The surface this binder covers is mostly helical, with an adjoining loop, and it mixes nonpolar side chains with polar and charged ones. It belongs to a RelE/ParE family toxin from a type II toxin-antitoxin system of Fangia hongkongensis.

The target sequence: MIKTFKHKGLKQLWEHGVSRGVQQKHVEKLLSILTALDNISNEQEILTLFYRLRPHQLHGKRNSWALDVNGNWRLTFELIDGDVYIVDYRDYH

The starting binder, a nanobody: QVQLVESGGGLVQAGGSLRLACIASGRGVSSLNRAWFRQAPGKEREFVAAIRWSSGSTYYGESVKGRFTISRDNAKNTVYLQMNRLKPEDTAVYFCAAGFFFDSRITSPSDVHFWGQGTQVTVSS

Here is the predicted structure of the unmutated complex.
């Protein structure tokens, strides 16, 4: 279950359906990824569900994951005891 | 939890028509693409048709193209499969399937995150 967000626009999208804080072209894919994150409980599910998004753990950070969403844009989060924290979405360029 | 419930299966004579429905429930179902797969006894699940939930774009397996139509009712979270000119070869359990928008389409069982329980379709000679 998703518990916390770092990205406020993504939080508004997930909790209220408000897309003002994210690029319109990313909304469909982001909602799908967030829905998947809300339904996972372990690391194996990250690898199997998101395999086409090149899931990987962040170096030097326990439980931290990154997904390649669009071009240089990445979605990051922490998975702790089946819950998802600190969901963020950034352009890495 | 996301749940998918199929209906509309049954026995039909060759050349006949049948309409399947699948109602999706649970949080986030409006963010899932939908598809139909089928499985005949002793065979692997076969892709039948898919629809991108947001745009309504449709895709069909070669064996059903021109005979089957996938459609949606967004307000009811329901996907339909209209099956026309049915053949004995179409006899199978038909499964409703759902998958995430981050893939462009659902055409393989590995793309599916949620499955329905299936509904039997039997086409007699």
């Amino acid at each position: 279950m998703i518990k916390t967000f770092k990205h406020k626009g993504l939080k508004q999208l997930w909790e209220h359906g408000v897309s003002r804080g994210v690029q319109q072209k990313h909304v469909e894919k982001l909602l799908s990824i967030l829905t998947a994150l809300d339904n996972i409980s372990n690391e194996q599910e990250i690898l199997t569900l998101f395999y086409r998004l090149r899931p990987h753990q962040l170096h030097g950070k326990r439980n931290s994951w990154a997904l390649d969403v669009n071009g240089n844009w990445r979605l990051t989060f922490e998975l702790i005891d089946g819950d998802v924290y600190i969901v963020d979405y950034r352009d890495y360029h | 939890q996301v749940q998918l419930v199929e209906s509309g299966g049954g026995l039909v004579q060759a050349g006949g028509s049948l309409r399947l429905a699948c109602i999706a429930s649970g949080r986030g179902v409006s963010s899932l693409n939908r598809a139909w797969f089928r499985q005949a006894p002793g065979k692997e699940r076969e892709f039948v048709a898919a629809i991108r939930w947001s745009s309504g774009s449709t895709y069909y397996g070669e064996s059903v193209k021109g005979r089957f139509t996938i459609s949606r009712d967004n307000a009811k979270n329901t996907v339909y499969l209209q099956m026309n000119r049915l053949k004995p070869e179409d006899t199978a359990v038909y499964f409703c399937a759902a998958g995430f928008f981050f893939d462009s389409r659902i055409t393989s069982p590995s793309d599916v995150h949620f499955w329905g329980q299936g509904t039997q379709v039997t086409v007699s000679s």

Residues are numbered sequentially along each chain, not by an antibody scheme. Every structure and every effect on binding described here is computed rather than measured. Each variant is built on the best design so far, called the working design, and compared with it. Mutations are always in the binder.

We begin with S31N in CDR1 and F100L in CDR3. Binder S31 rests against target L31 and S32, while F100 lies across target S32, T35, A36 and L49. As a result of the pair, predicted affinity increases. N31 keeps the target L31 contact and hydrogen-bonds to T35, and L100 settles against target S32 and F50. Binder V2 also reaches target N39, though F102 loses some packing. The added hydrogen bonds or the smaller leucine may be responsible, and both mutations are carried forward.

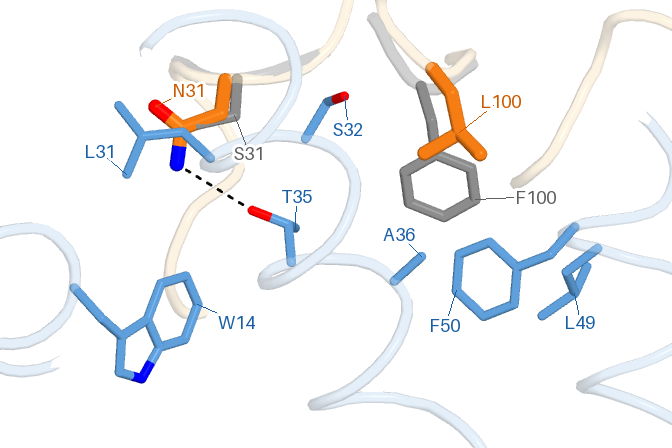
S31N and F100L near target L31, S32, T35 and F50, with old side chains in gray, new ones in orange and target residues in blue. Throughout, dashed lines are the polar contacts of just the one model drawn; the discussion ignores those that don't recur across predictions.

H113L replaces a CDR3 histidine that touches target A36 and L49. For this variant, the computed binding affinity improves. Leucine has the same partners, and in this setting a nonpolar side chain probably suits their hydrocarbon surface better. L113 joins the working design.

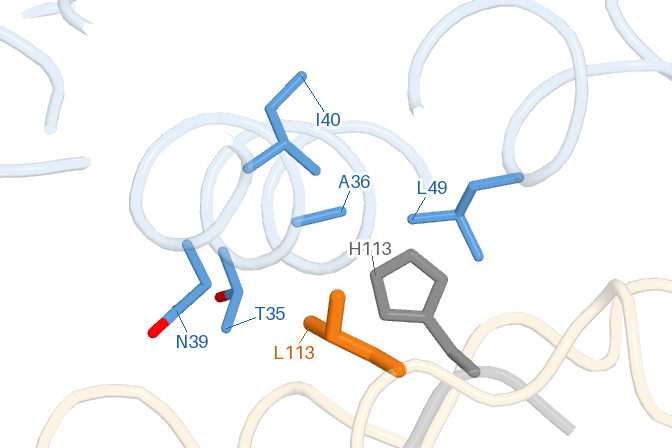
H113L beside target A36 and L49.

Next come L32F and F102Y. Binder L32, in CDR1, sits on target S32 and T35, whereas F102, in CDR3, has no consistent partner. The model says the pair greatly weakens the interface. F32 retains only target T35, and Y102 reaches target K29 and L53. Either larger side chain may fit poorly, and neither is kept.

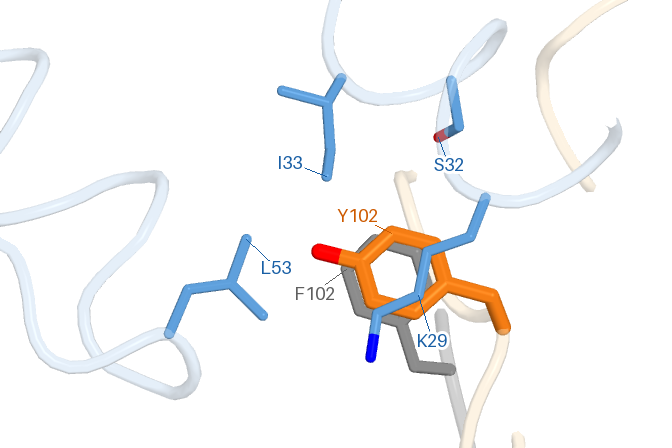
F102Y among target K29, S32, I33 and L53.

D111S and L113D alter two CDR3 residues, one forming a salt bridge with target R52 and the other covering target A36 and L49. This form is predicted to perform far worse than the working design. The model cannot place it with confidence, so its contacts are unknown. Removing a charge pair while putting a carboxylate beside nonpolar residues is a plausible cause.

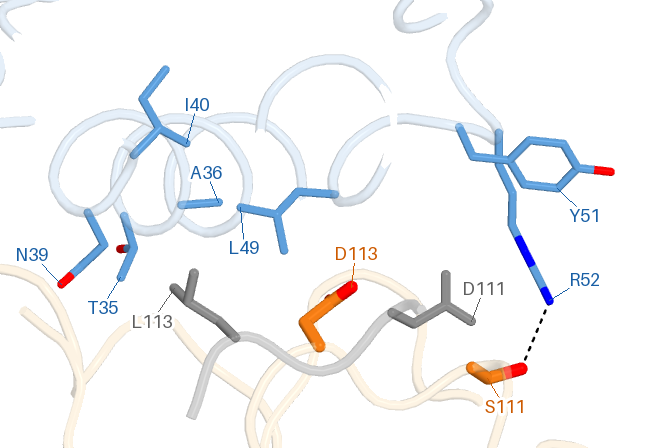
D111S and L113D near target A36, L49 and R52.

L113N changes only the leucine on target A36 and L49. Here the mutation lowers predicted binding. Asparagine still touches target L49 and hydrogen-bonds to its backbone, and binder R27 gains a bond to the backbone of target W14. The A36 contact goes, however, and the new bonds apparently do not compensate in this background.

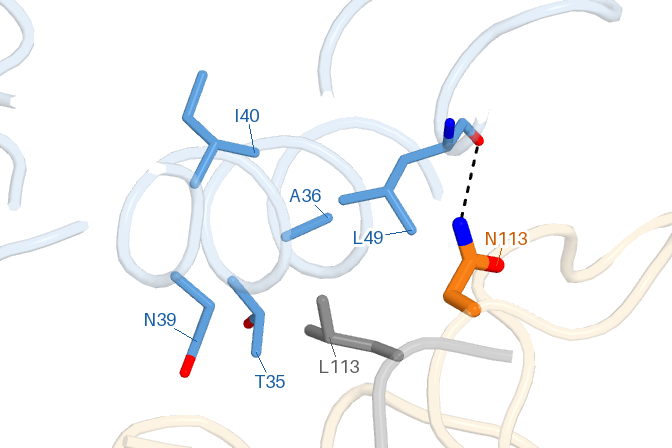
L113N beside target A36 and L49.

F102T shrinks the phenylalanine that lacks a consistent partner. The model rates this a poorer binder than the working design. Threonine only grazes target K29 and may be too short or too polar to be useful here.

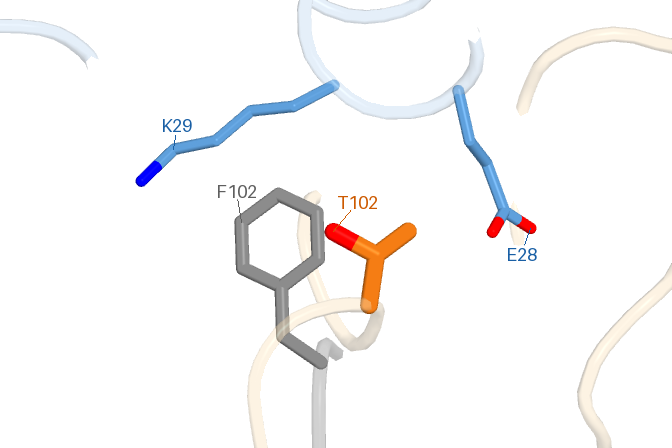
F102T near target E28 and K29.

R52I is then paired with L113N. Binder R52, in CDR2, forms a salt bridge with target E28, and L113 covers target A36 and L49. With these mutations, predicted affinity decreases. I52 finds no lasting partner, N113 again bonds to the target L49 backbone, and binder F101 picks up target E28 and S32. Since L113N alone also loses ground, the cost of the missing salt bridge is unclear.

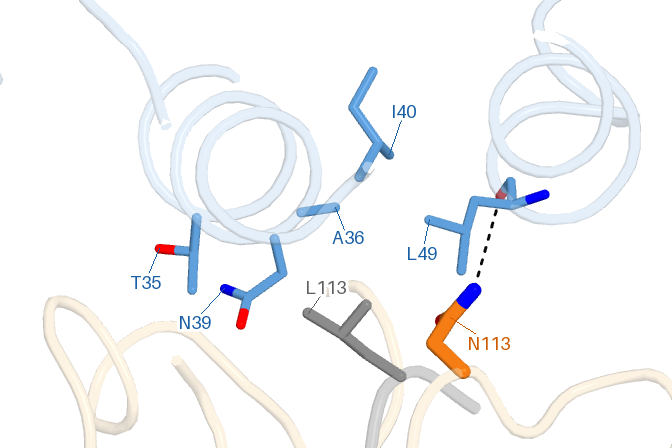
L113N with target A36, N39 and L49.

N31T replaces the asparagine that touches target L31 and hydrogen-bonds to T35. For this variant, the modelled affinity declines sharply. Threonine preserves both interactions and adds a backbone hydrogen bond to target S32, so the contacts do not explain the loss. N31 stays.

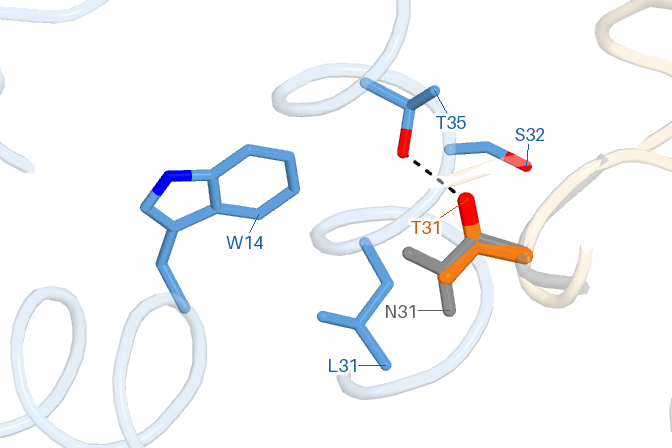
N31T beside target L31, S32 and T35.

S55D, F101D and L113N arrive together. Neither S55 in CDR2 nor F101 in CDR3 holds a regular contact, while L113 lies on target A36 and L49. The model says this set weakens the interface considerably. D55 remains unengaged, D101 sits close to the like-charged target E28, and N113 bonds to the target L49 backbone. Binder D103 gains a salt bridge with target K29. Repulsion might contribute to the loss, but no single mutation can be blamed.

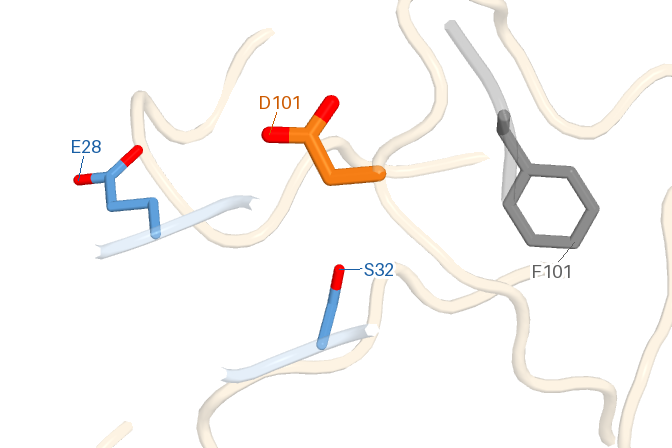
F101D near target E28 and S32.

Another combination is F101D, F102L and L113N. Both phenylalanines lack steady partners, and L113 touches target A36 and L49. This form is predicted to perform better than the working design. L102 packs against target K29, R52 and L53, and N113 bonds to the target L49 backbone. D101 is still near target E28 but now makes a backbone hydrogen bond to S32. Binder L100 gains target I33 and F114 gains target A36, although binder S54 loses its bond to E28.

CDR3 seems to seat more fully as a whole, which could explain why mutations from losing variants succeed in this company. All three enter the working design.

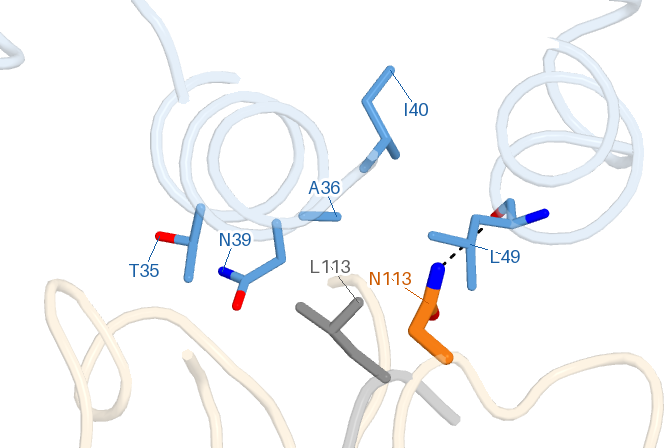
L113N near target T35, A36 and L49.

N31S and L100F restore two starting residues. N31 touches target L31 and bonds to T35, and L100 nestles among target S32, I33 and F50. Here the pair lowers predicted binding by a wide margin. The binder shifts: S31 only brushes the target, F100 lies over target T35, A36, N39 and L49, and binder V2 leaves N39. The ring may be too bulky for the leucine's site, though serine could share the blame.

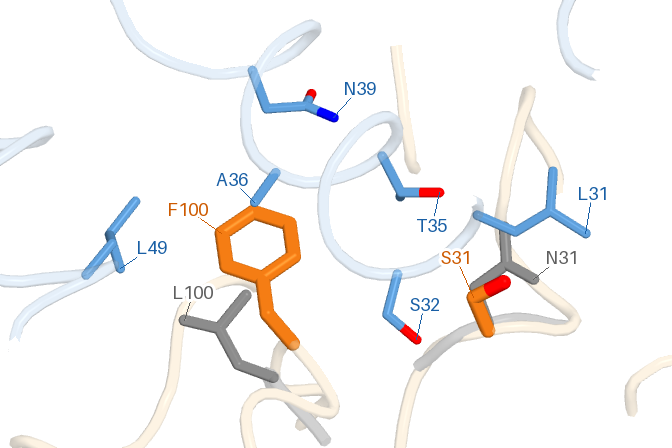
N31S and L100F near target L31, T35, A36 and L49.

Now N31S accompanies D101L and L102Y. N31 engages target L31 and T35, D101 bonds through its backbone to target S32, and L102 touches target K29, R52 and L53. The model expects a much poorer binder. S31 is well connected this time, including a bond to target T35, but L101 has no stable contact and Y102 keeps only target K29. Binder L100 also trades target I33 for A36, suggesting that the trouble lies in CDR3 packing.

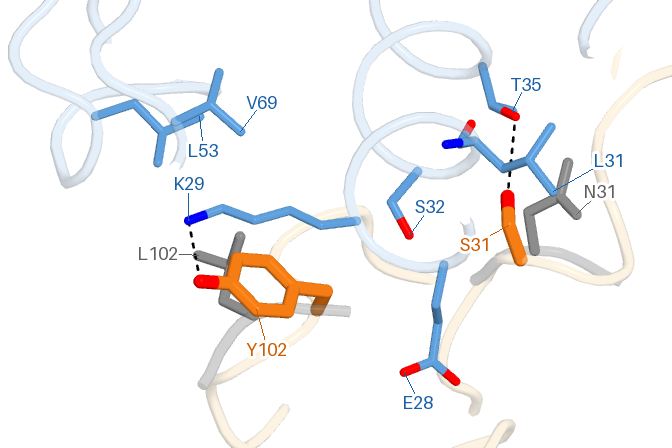
N31S and L102Y near target K29, L31, T35 and L53.

R27Y, S54N and L100T span all three CDRs. R27 lies against target W14 and bonds to its backbone, S54 skims target E28, and L100 contacts target S32, I33 and F50. As a result of these mutations, computed affinity drops steeply. No reliable pose emerges. Losing the arginine or making position 100 smaller and more polar could each be costly.

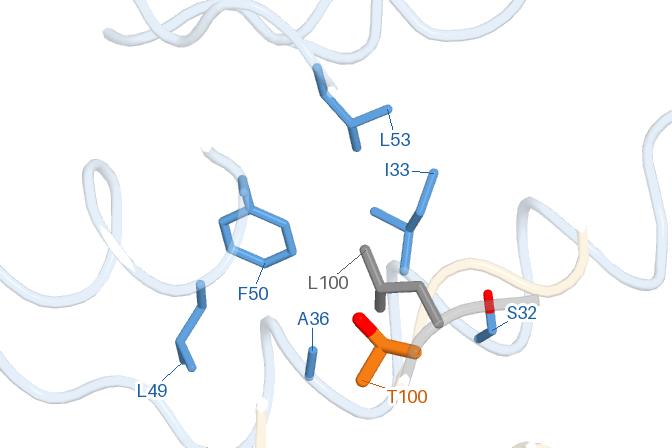
L100T among target S32, I33 and F50.

D101F alone removes the aspartate that sits near target E28 and makes a backbone bond to S32. For this variant, predicted affinity declines markedly, despite relief of the like-charge pairing. F101 moves onto target R52 and L53, while binder L102 loses target K29 and L53. The ring appears to displace its neighbor, so aspartate may help by leaving that surface to L102.

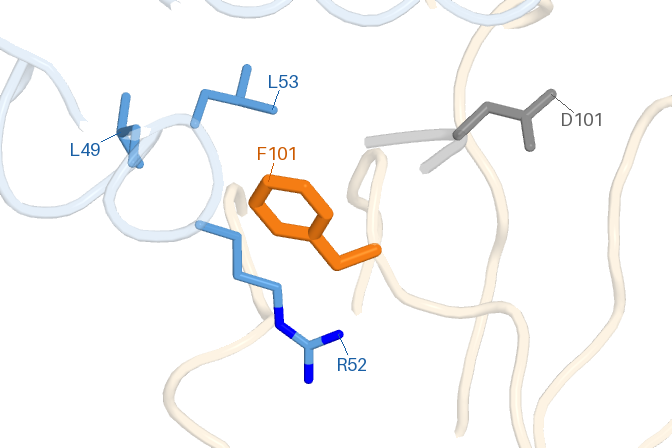
D101F beside target L49, R52 and L53.

L100V, D101L and N113H change residues that respectively touch target S32, I33 and F50, bond to target S32, and bond to the target L49 backbone. The model says they weaken the interface substantially. L101 and H113 preserve those hydrogen bonds, but the shorter V100 misses target F50 and binder L102 loses target K29. Thinner packing is a possible cause, with no mutation isolated.

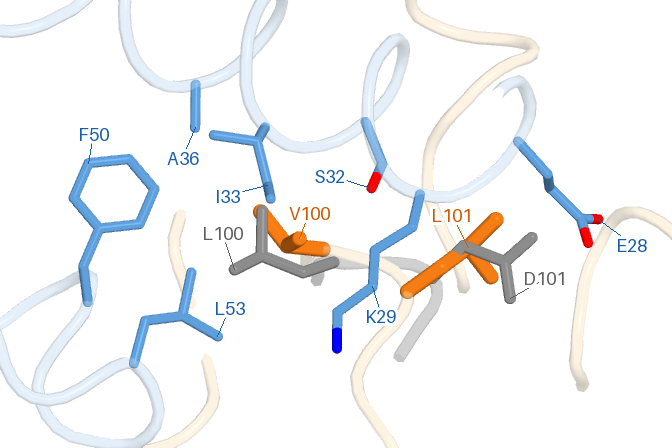
L100V and D101L near target E28, S32, I33 and F50.

R52Y, L100I and F114L replace the binder's salt-bridge partner for target E28, the leucine on target S32, I33 and F50, and the CDR3 ring on target A36 and N39. This form is predicted to perform far worse than the working design. Its pose is too uncertain to read, so the lost charge and the reshaped nonpolar side chains all remain suspects.

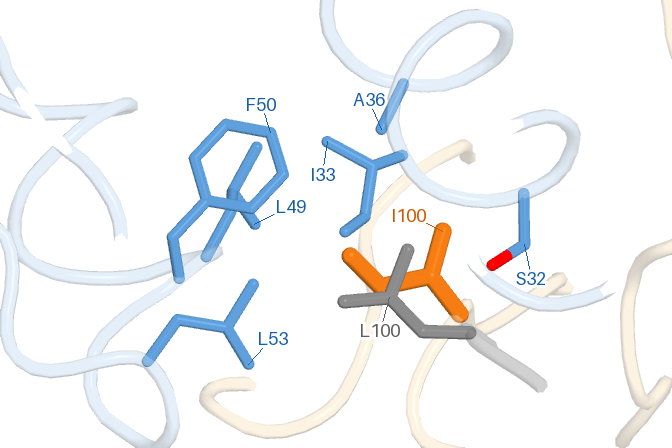
L100I among target S32, I33 and F50.

The best design overall carries S31N, F100L, F101D, F102L and H113N. It has a confidently modelled interface and is predicted to bind far better than the start.

Its sequence: QVQLVESGGGLVQAGGSLRLACIASGRGVSNLNRAWFRQAPGKEREFVAAIRWSSGSTYYGESVKGRFTISRDNAKNTVYLQMNRLKPEDTAVYFCAAGLDLDSRITSPSDVNFWGQGTQVTVSS

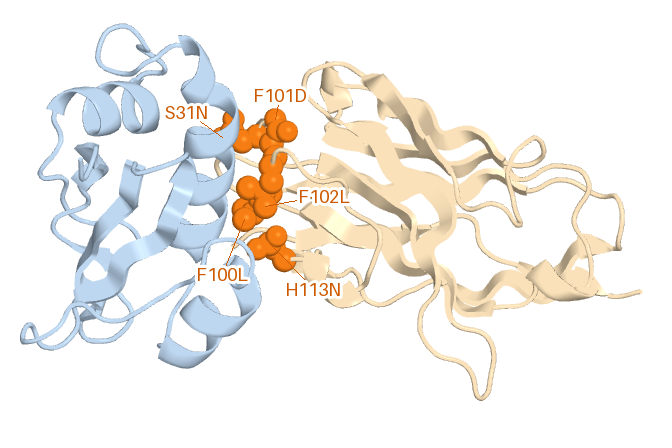
The final complex, with the target in pale blue, the binder in pale orange and side chains that differ from the start as orange spheres.

Against this target, the predictions favor leucines in CDR3: one at position 100 against target S32, I33 and F50, and one at 102 against target K29, R52 and L53. Between them, aspartate is preferred at 101 once L102 is present, even near target E28. Asparagine at 113 works in that combination, while leucine does better there in the earlier background. In CDR1, asparagine is favored at 31, bonding to target T35.

The best model also retains binder R52 and D111 in salt bridges with target E28 and R52 respectively, R27 on target W14, L32 on target S32 and T35, and V2 and F114 at target N39, though none is tested alone. The predictions discourage threonine at 31 or 102, phenylalanine at 101 beside L102 and, less certainly, aromatic rings at 100 or 102. They also caution against judging a mutation by its added hydrogen bonds, or apart from its neighbors.